The target was a polymerase beta nucleotidyltransferase domain-containing protein from Pseudomonadota. Its binding site consisted mostly of loops, bordered by helical residues, and combined a small nonpolar patch with charges of both signs.

Target sequence: MQRIDPRDREEIVRILAPLAQRHQAIVYLFGSRARGDARRTSDIDLAVRAAMPIPADTLAEAKQALEDSRVPFRVDLVDYETAASELRQAIDAEGVAWIG

Starting binder, a nanobody of 123 residues: QLQLVETGGGLVKPGGSLRLSCVVSGFPLDRFAMAWVRQAPGKELEWVSSIDVEEGSTYYEDSVKGRFTISTDNAKNTLYLQMSSLKPEDTAVYYCARAFRSSYDDISSMSHWGQGTQVTVSS

Structure prediction before any mutation:
């Protein structure tokens, strides 16, 4: 069960949807909020997955937009294709698609 | 436009009290954590106190615990720091900042800052 305020999810999706559409990417929620064991104040862990890694500048712009948004929790946004194997395994095991 | 404006600083004798205010515009503060951070002369920024406005949880750096009280008035979109039993080592510029609820004491992650207000504790 995800513990994400719908207002926060809507804001995140609004910010990330252009990136996801442009790169034909899937955006996953993973980590404690996806598992349902998050504290109310836990970070929001997101992964973006496309056929190719997202260009670094594009990813940085998305991260900055999330940081400047109305979302009151830090959003950790990672690229699946460049992530370490432990992180990929977590995303594979518990990821919940939010976009794509 | 997001703005944070601190007021209430000044000169006070040791043992005295001051209340700092931070008026917030451009976002509702009740969804975020809000923080006070200070910088003493020649020193690095030091986290002082935070409040998770939605939960009402308060947090304090050890040296101010019991002397300072952080609070909000959500109707006025205003953050306060009530400072009591002030010491010369409390002399600093005090900033209010918007913080993530998930990292309320991490200065490097704070997204928006006020201009600061000077507090001087001197005989």

All structures and binding effects described here were computed, not measured in experiments. Each step altered the incumbent, the best design up to that point.

## Step 1: Position 102

The first step looked at S102->H in the binder's CDR3, and the prediction was reduced binding. The serine had rested against target S42 and D43, hydrogen bonding to D43 and the backbone of R74. The variant could not be placed reliably, perhaps because a ring was too bulky for this polar niche. The starting design remained the incumbent.

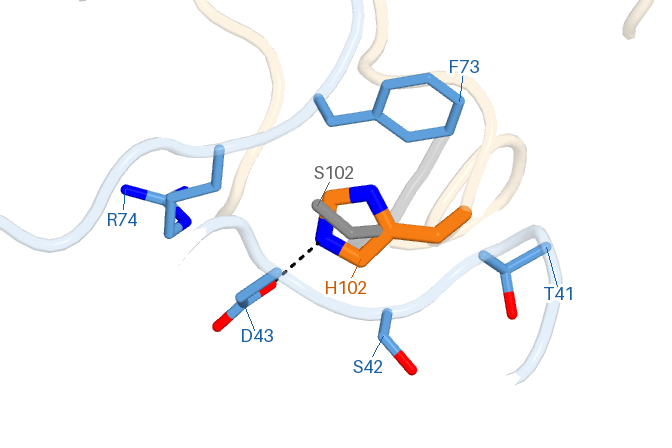
S102->H near target S42, D43 and R74, with the old side chain gray, the new one orange and target residues blue. The close-ups each come from a single predicted structure, whose polar contacts are dashed; some don't hold up in repeat predictions, and the text doesn't count them.

## Step 2: Positions 32 and 55

Following F32->L in CDR1 and E55->D in CDR2, the nanobody was predicted to bind more strongly. F32 had lain against target R70, V71 and P72, whereas leucine only grazed R70 and P72. The shorter D55 kept the salt bridge to target R40 and also packed against it. Elsewhere, binder F27 settled onto target S69 and R70, and binder R31 paired with target D5, although binder F100 left target P72.

The smaller side chains may have let the loops seat differently, but neither could be credited alone. Both were carried forward.

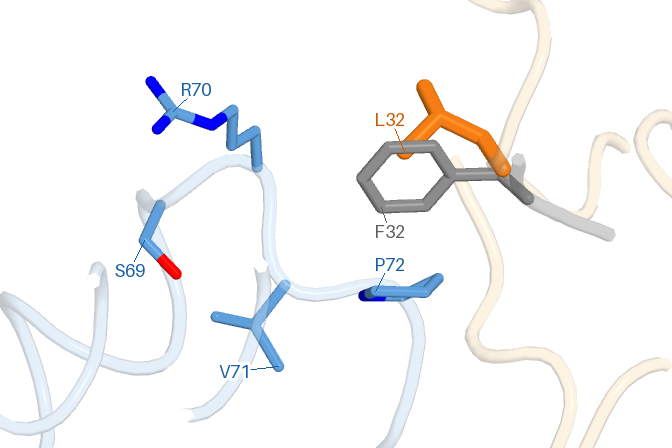
F32->L beside target R70, V71 and P72.

## Step 3: Position 98

In the CDR3 mutant R98->K, predicted binding was greatly diminished. The incumbent's arginine had hydrogen bonded to the target backbone at E67, S69 and V71, and no dependable complex emerged with lysine. Positive charge alone seemed insufficient, probably because lysine lacked arginine's broad, flat array of donors. R98 stayed.

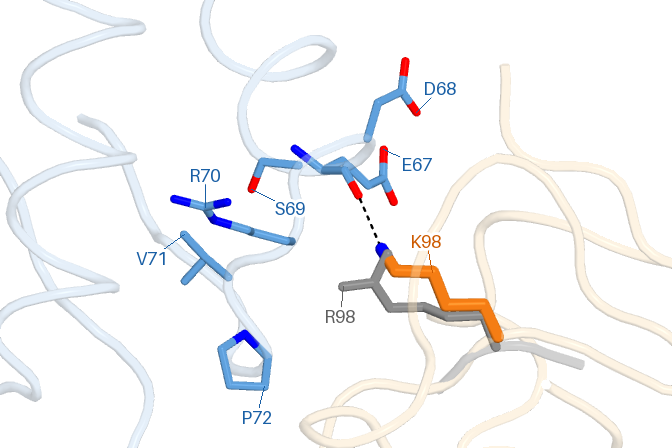
R98->K beside target E67, S69 and V71.

## Step 4: Positions 27 and 100

The model estimated that F27->H in CDR1 with F100->D in CDR3 sharply weakened binding. F27 had covered target S69 and R70, while F100 had met target E67, F73 and R74. The variant's position was uncertain. Both substitutions removed nonpolar surface, and aspartate may also have been repelled by E67, but their effects could not be separated. Neither was kept.

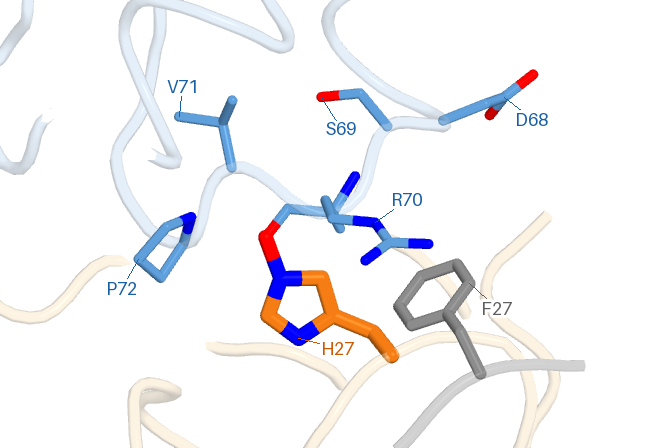
F27->H near target S69 and R70.

## Step 5: Positions 31 and 55

This step examined R31->N in CDR1 with D55->Y, and the prediction was much weaker binding. R31 had formed salt bridges with target D5 and D8 and lain against P72 and the like-charged R7. D55 had paired with target R40. No convincing arrangement was found for the variant, plausibly because complementary charges were removed from both loops at once. The incumbent stood.

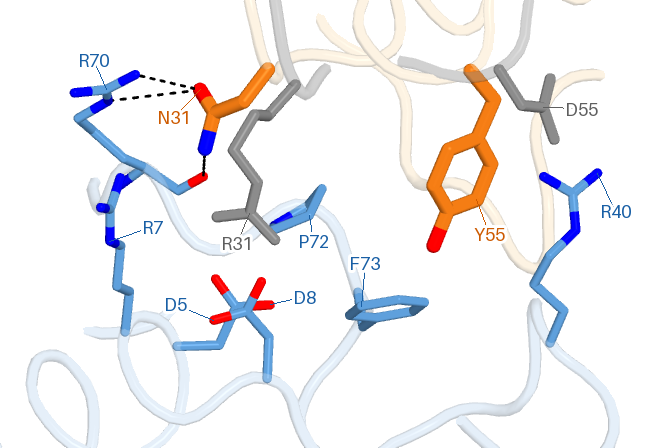
R31->N and D55->Y with target D5, R7, D8 and R40.

## Step 6: Position 29

After L29->I in CDR1, the binder was expected to hold the target more tightly. Neither side chain made a persistent target contact. However, binder F100 regained target P72, and binder H112 gained a hydrogen bond to target D68. Isoleucine, branched closer to the backbone, may have adjusted the binder's own packing, though the contacts did not establish a cause. I29 joined the incumbent.

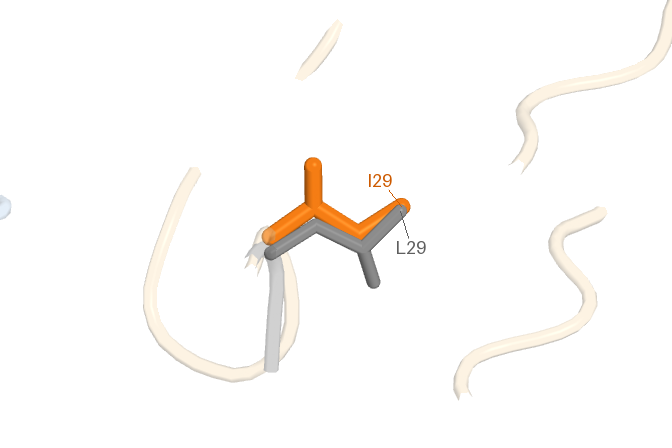
L29->I, with no target residue close enough to be drawn.

## Step 7: Positions 31 and 101

For the mutant carrying R31->I and, in CDR3, R101->L, computed binding fell steeply. R101 had packed against target T41, P72 and F73 and shared a main-chain hydrogen bond with P72, despite lying near the positive R40. The variant had no well-defined placement. Isoleucine could not supply R31's salt bridges to target D5 and D8, and leucine may have fitted the patch poorly, so either could have contributed. Both were dropped.

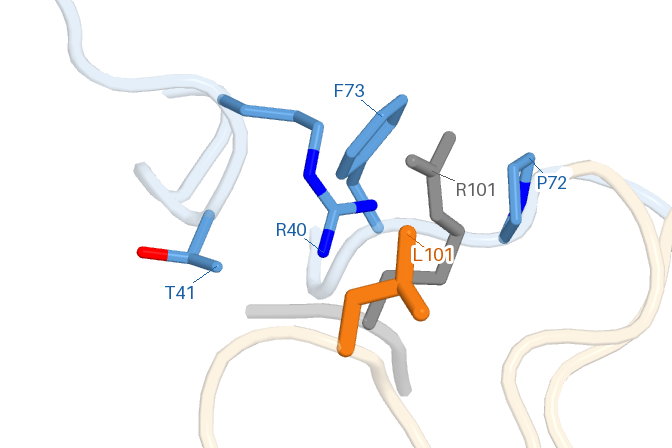
R101->L among target R40, T41, P72 and F73.

## Step 8: Position 101

By the model's estimate, R101->E greatly reduced binding. An acid might have been expected to suit nearby target R40, yet no reliable complex resulted. Covering target T41, P72 and F73 apparently mattered more than matching that charge, and a carboxylate was probably ill suited to this largely nonpolar surface. The incumbent kept its arginine.

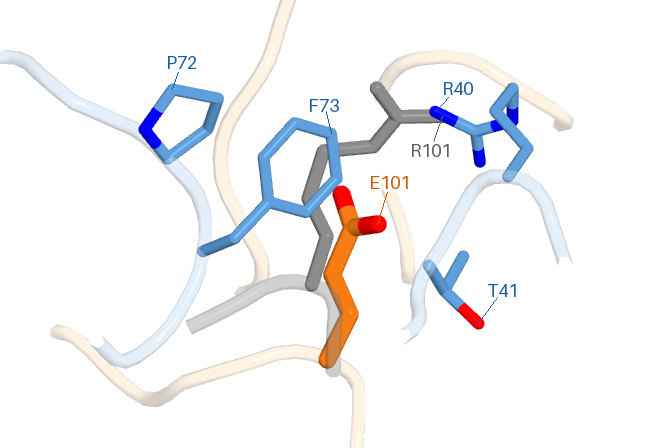
R101->E among target R40, T41, P72 and F73.

## Step 9: Positions 100 and 105

Next came F100->Y with D105->Y, both in CDR3, for which the prediction was weaker binding. Y100 still lay against target E67, F73 and R74 and added a hydrogen bond to the E67 backbone, but lost P72. Binder S102 also parted from target S42, while position 105 had no lasting target contact in either form. The new bond may not have repaid the lost packing, although an indirect effect of Y105 remained possible. The pair was set aside.

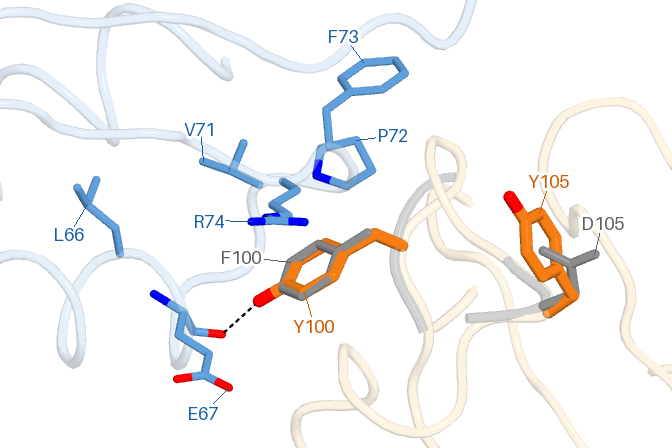
F100->Y and D105->Y with target E67, P72, F73 and R74.

## Step 10: Positions 31 and 100

Following R31->N and F100->E, the nanobody was predicted to bind far more weakly. The pair removed the charge facing target D5 and D8 and the ring lying on target E67, P72, F73 and R74. With the variant's orientation unresolved, the loss could not be apportioned, though an acid beside E67 was a likely liability. The incumbent was unchanged.

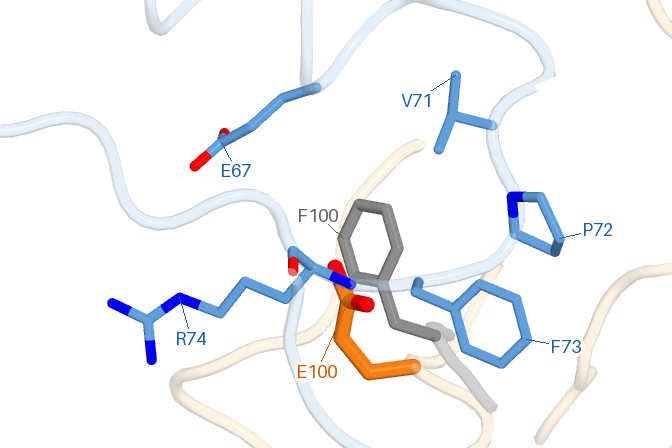
F100->E laid onto the earlier design's pose, near target E67, P72, F73 and R74.

## Step 11: Position 100

In the mutant F100->R, modelled binding was severely diminished. Arginine formed a salt bridge with target E67 and a hydrogen bond to its backbone, but gave up the ring's packing on E67, P72, F73 and R74. This single substitution suggested that polar bonds, which compete with water, could not replace aromatic packing here. F100 was retained.

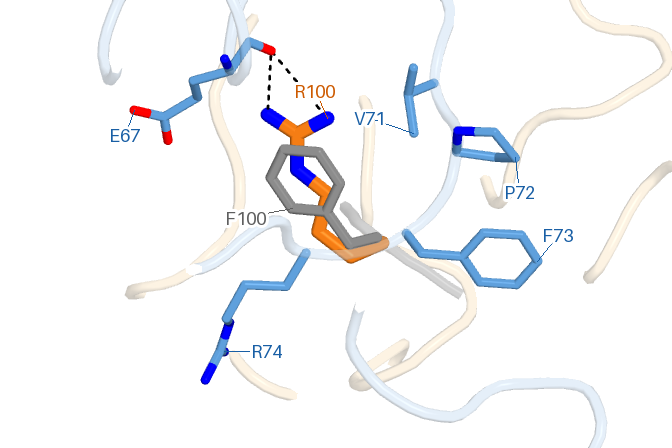
F100->R beside target E67, P72, F73 and R74.

## Step 12: Position 98

The model estimated that R98->H caused a large loss of binding. As with lysine, no trustworthy complex was obtained. Histidine was probably too short to span the target backbone at E67, S69 and V71. Together the two variants pointed to a need for arginine's reach and donor geometry, and R98 remained.

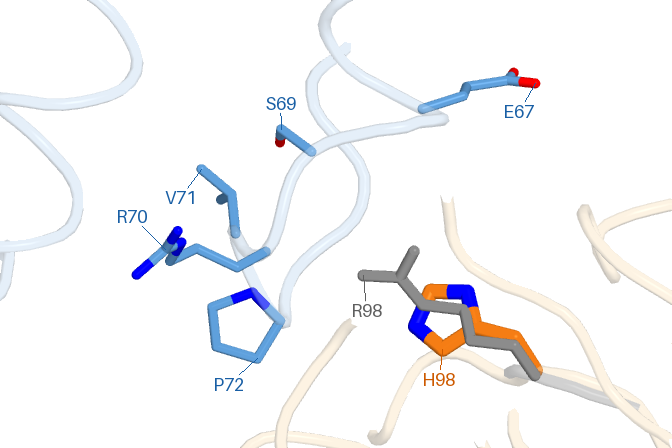
R98->H laid onto the earlier design's pose, near target E67, S69 and V71.

## Step 13: Position 100

This step looked at F100->L, and the prediction was greatly reduced binding. Of the ring's partners on the target, leucine reached only R74. Binder R101 also lost its main-chain bond to target P72, and binder S102 its packing on target S42 and D43. Hydrophobicity alone thus appeared inadequate, and the broad ring may also have steadied its neighbours in CDR3. Leucine was not adopted.

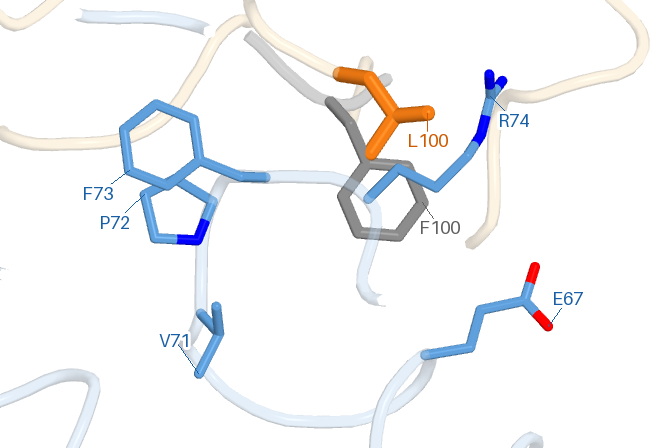
F100->L beside target E67, P72, F73 and R74.

## Step 14: Position 101

With R101->Y, the binder was predicted to engage the target more strongly. Tyrosine preserved the packing on target T41, P72 and F73 without placing a positive charge beside R40. Binder E54 now lay against R40 and formed a salt bridge with it. Lost were the main-chain bond to P72, binder R31's bridge to target D5, and binder S102's packing on target S42 and D43.

A neutral ring seemed to relieve repulsion while still covering the patch, which glutamate had presumably been unable to do. This variant became the incumbent.

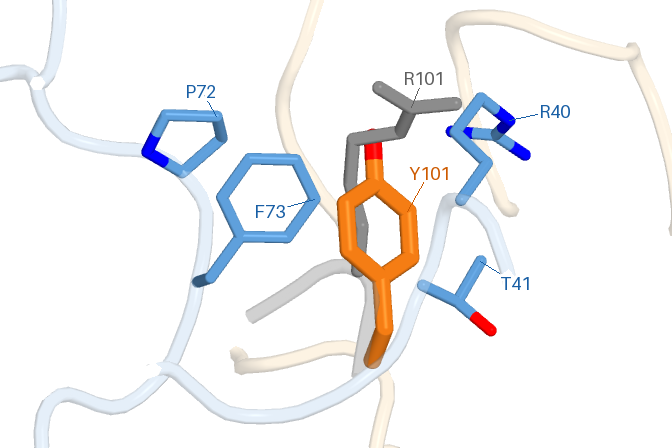
R101->Y among target R40, T41, P72 and F73.

## Step 15: Positions 100 and 101

In the mutant combining F100->Y and Y101->L, predicted binding was diminished. Y100 kept target P72, F73 and R74 but lost E67, and L101 touched only target T41. Binder R31 recovered target D5, but binder R98 lost its bond to the target's S69 backbone, and binder H112 came away from target D68. Thinner coverage of the central patch was a plausible cause, though neither substitution was isolated. Both were discarded.

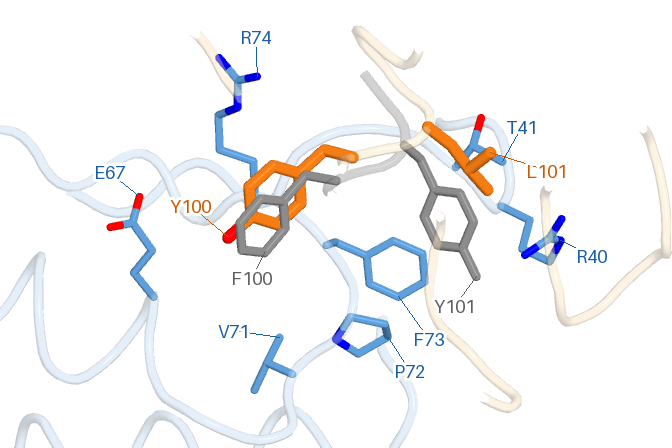
F100->Y and Y101->L with target T41, E67, P72, F73 and R74.

## Step 16: Position 54

The model estimated that E54->S in CDR2 greatly weakened binding. Serine still hydrogen bonded to target R40, but glutamate's salt bridge and packing were gone. A short neutral partner appeared to be a poor replacement for an acid against this arginine, and E54 was kept.

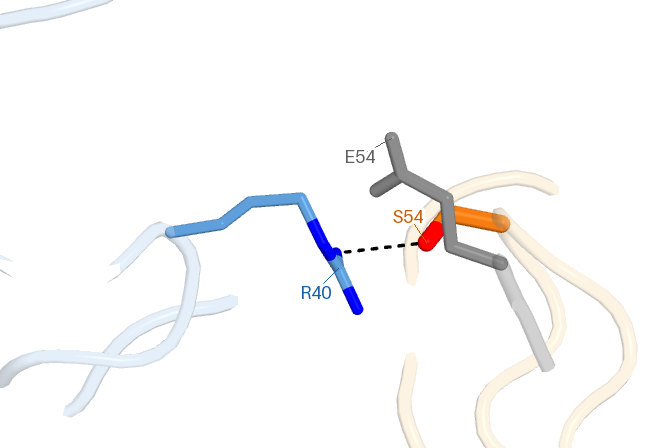
E54->S beside target R40.

## The resulting design and the target's preferences

The best design was that of step 14, which carried L29->I, F32->L, E55->D and R101->Y. It was predicted to bind far better than the start, and its interface was modelled with confidence.

Final sequence: QLQLVETGGGLVKPGGSLRLSCVVSGFPIDRLAMAWVRQAPGKELEWVSSIDVEDGSTYYEDSVKGRFTISTDNAKNTLYLQMSSLKPEDTAVYYCARAFYSSYDDISSMSHWGQGTQVTVSS

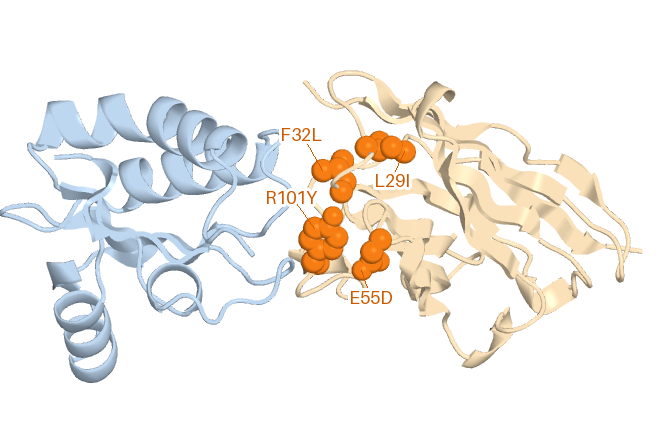
The whole final complex, with the target pale blue, the binder pale orange and side chains that differ from the start as orange spheres.

The predictions favored an aromatic centre in CDR3, with F100 against target E67, P72, F73 and R74, and Y101 over target T41, P72 and F73. Beside it, they preferred arginine at binder position 98 to grip the target backbone, and a small serine at 102 to hydrogen bond with target D43.

Around this centre, the favored design matched the target's charges. Binder D52, E54 and D55 gathered around target R40, with the clearest evidence for E54, while binder R31 paired with target D8. Binder F27 covered target S69 and R70, although it and R31 were only ever replaced alongside other residues. I29 was preferred despite making no steady contact, and L32 was supported only in company with D55.

The predictions argued against lysine or histidine at binder position 98, leucine or a charged side chain at 100, glutamate at 101, histidine at 102, and loss of the acid at 54. They also gave no support to trading the packing of F100 for an added polar bond.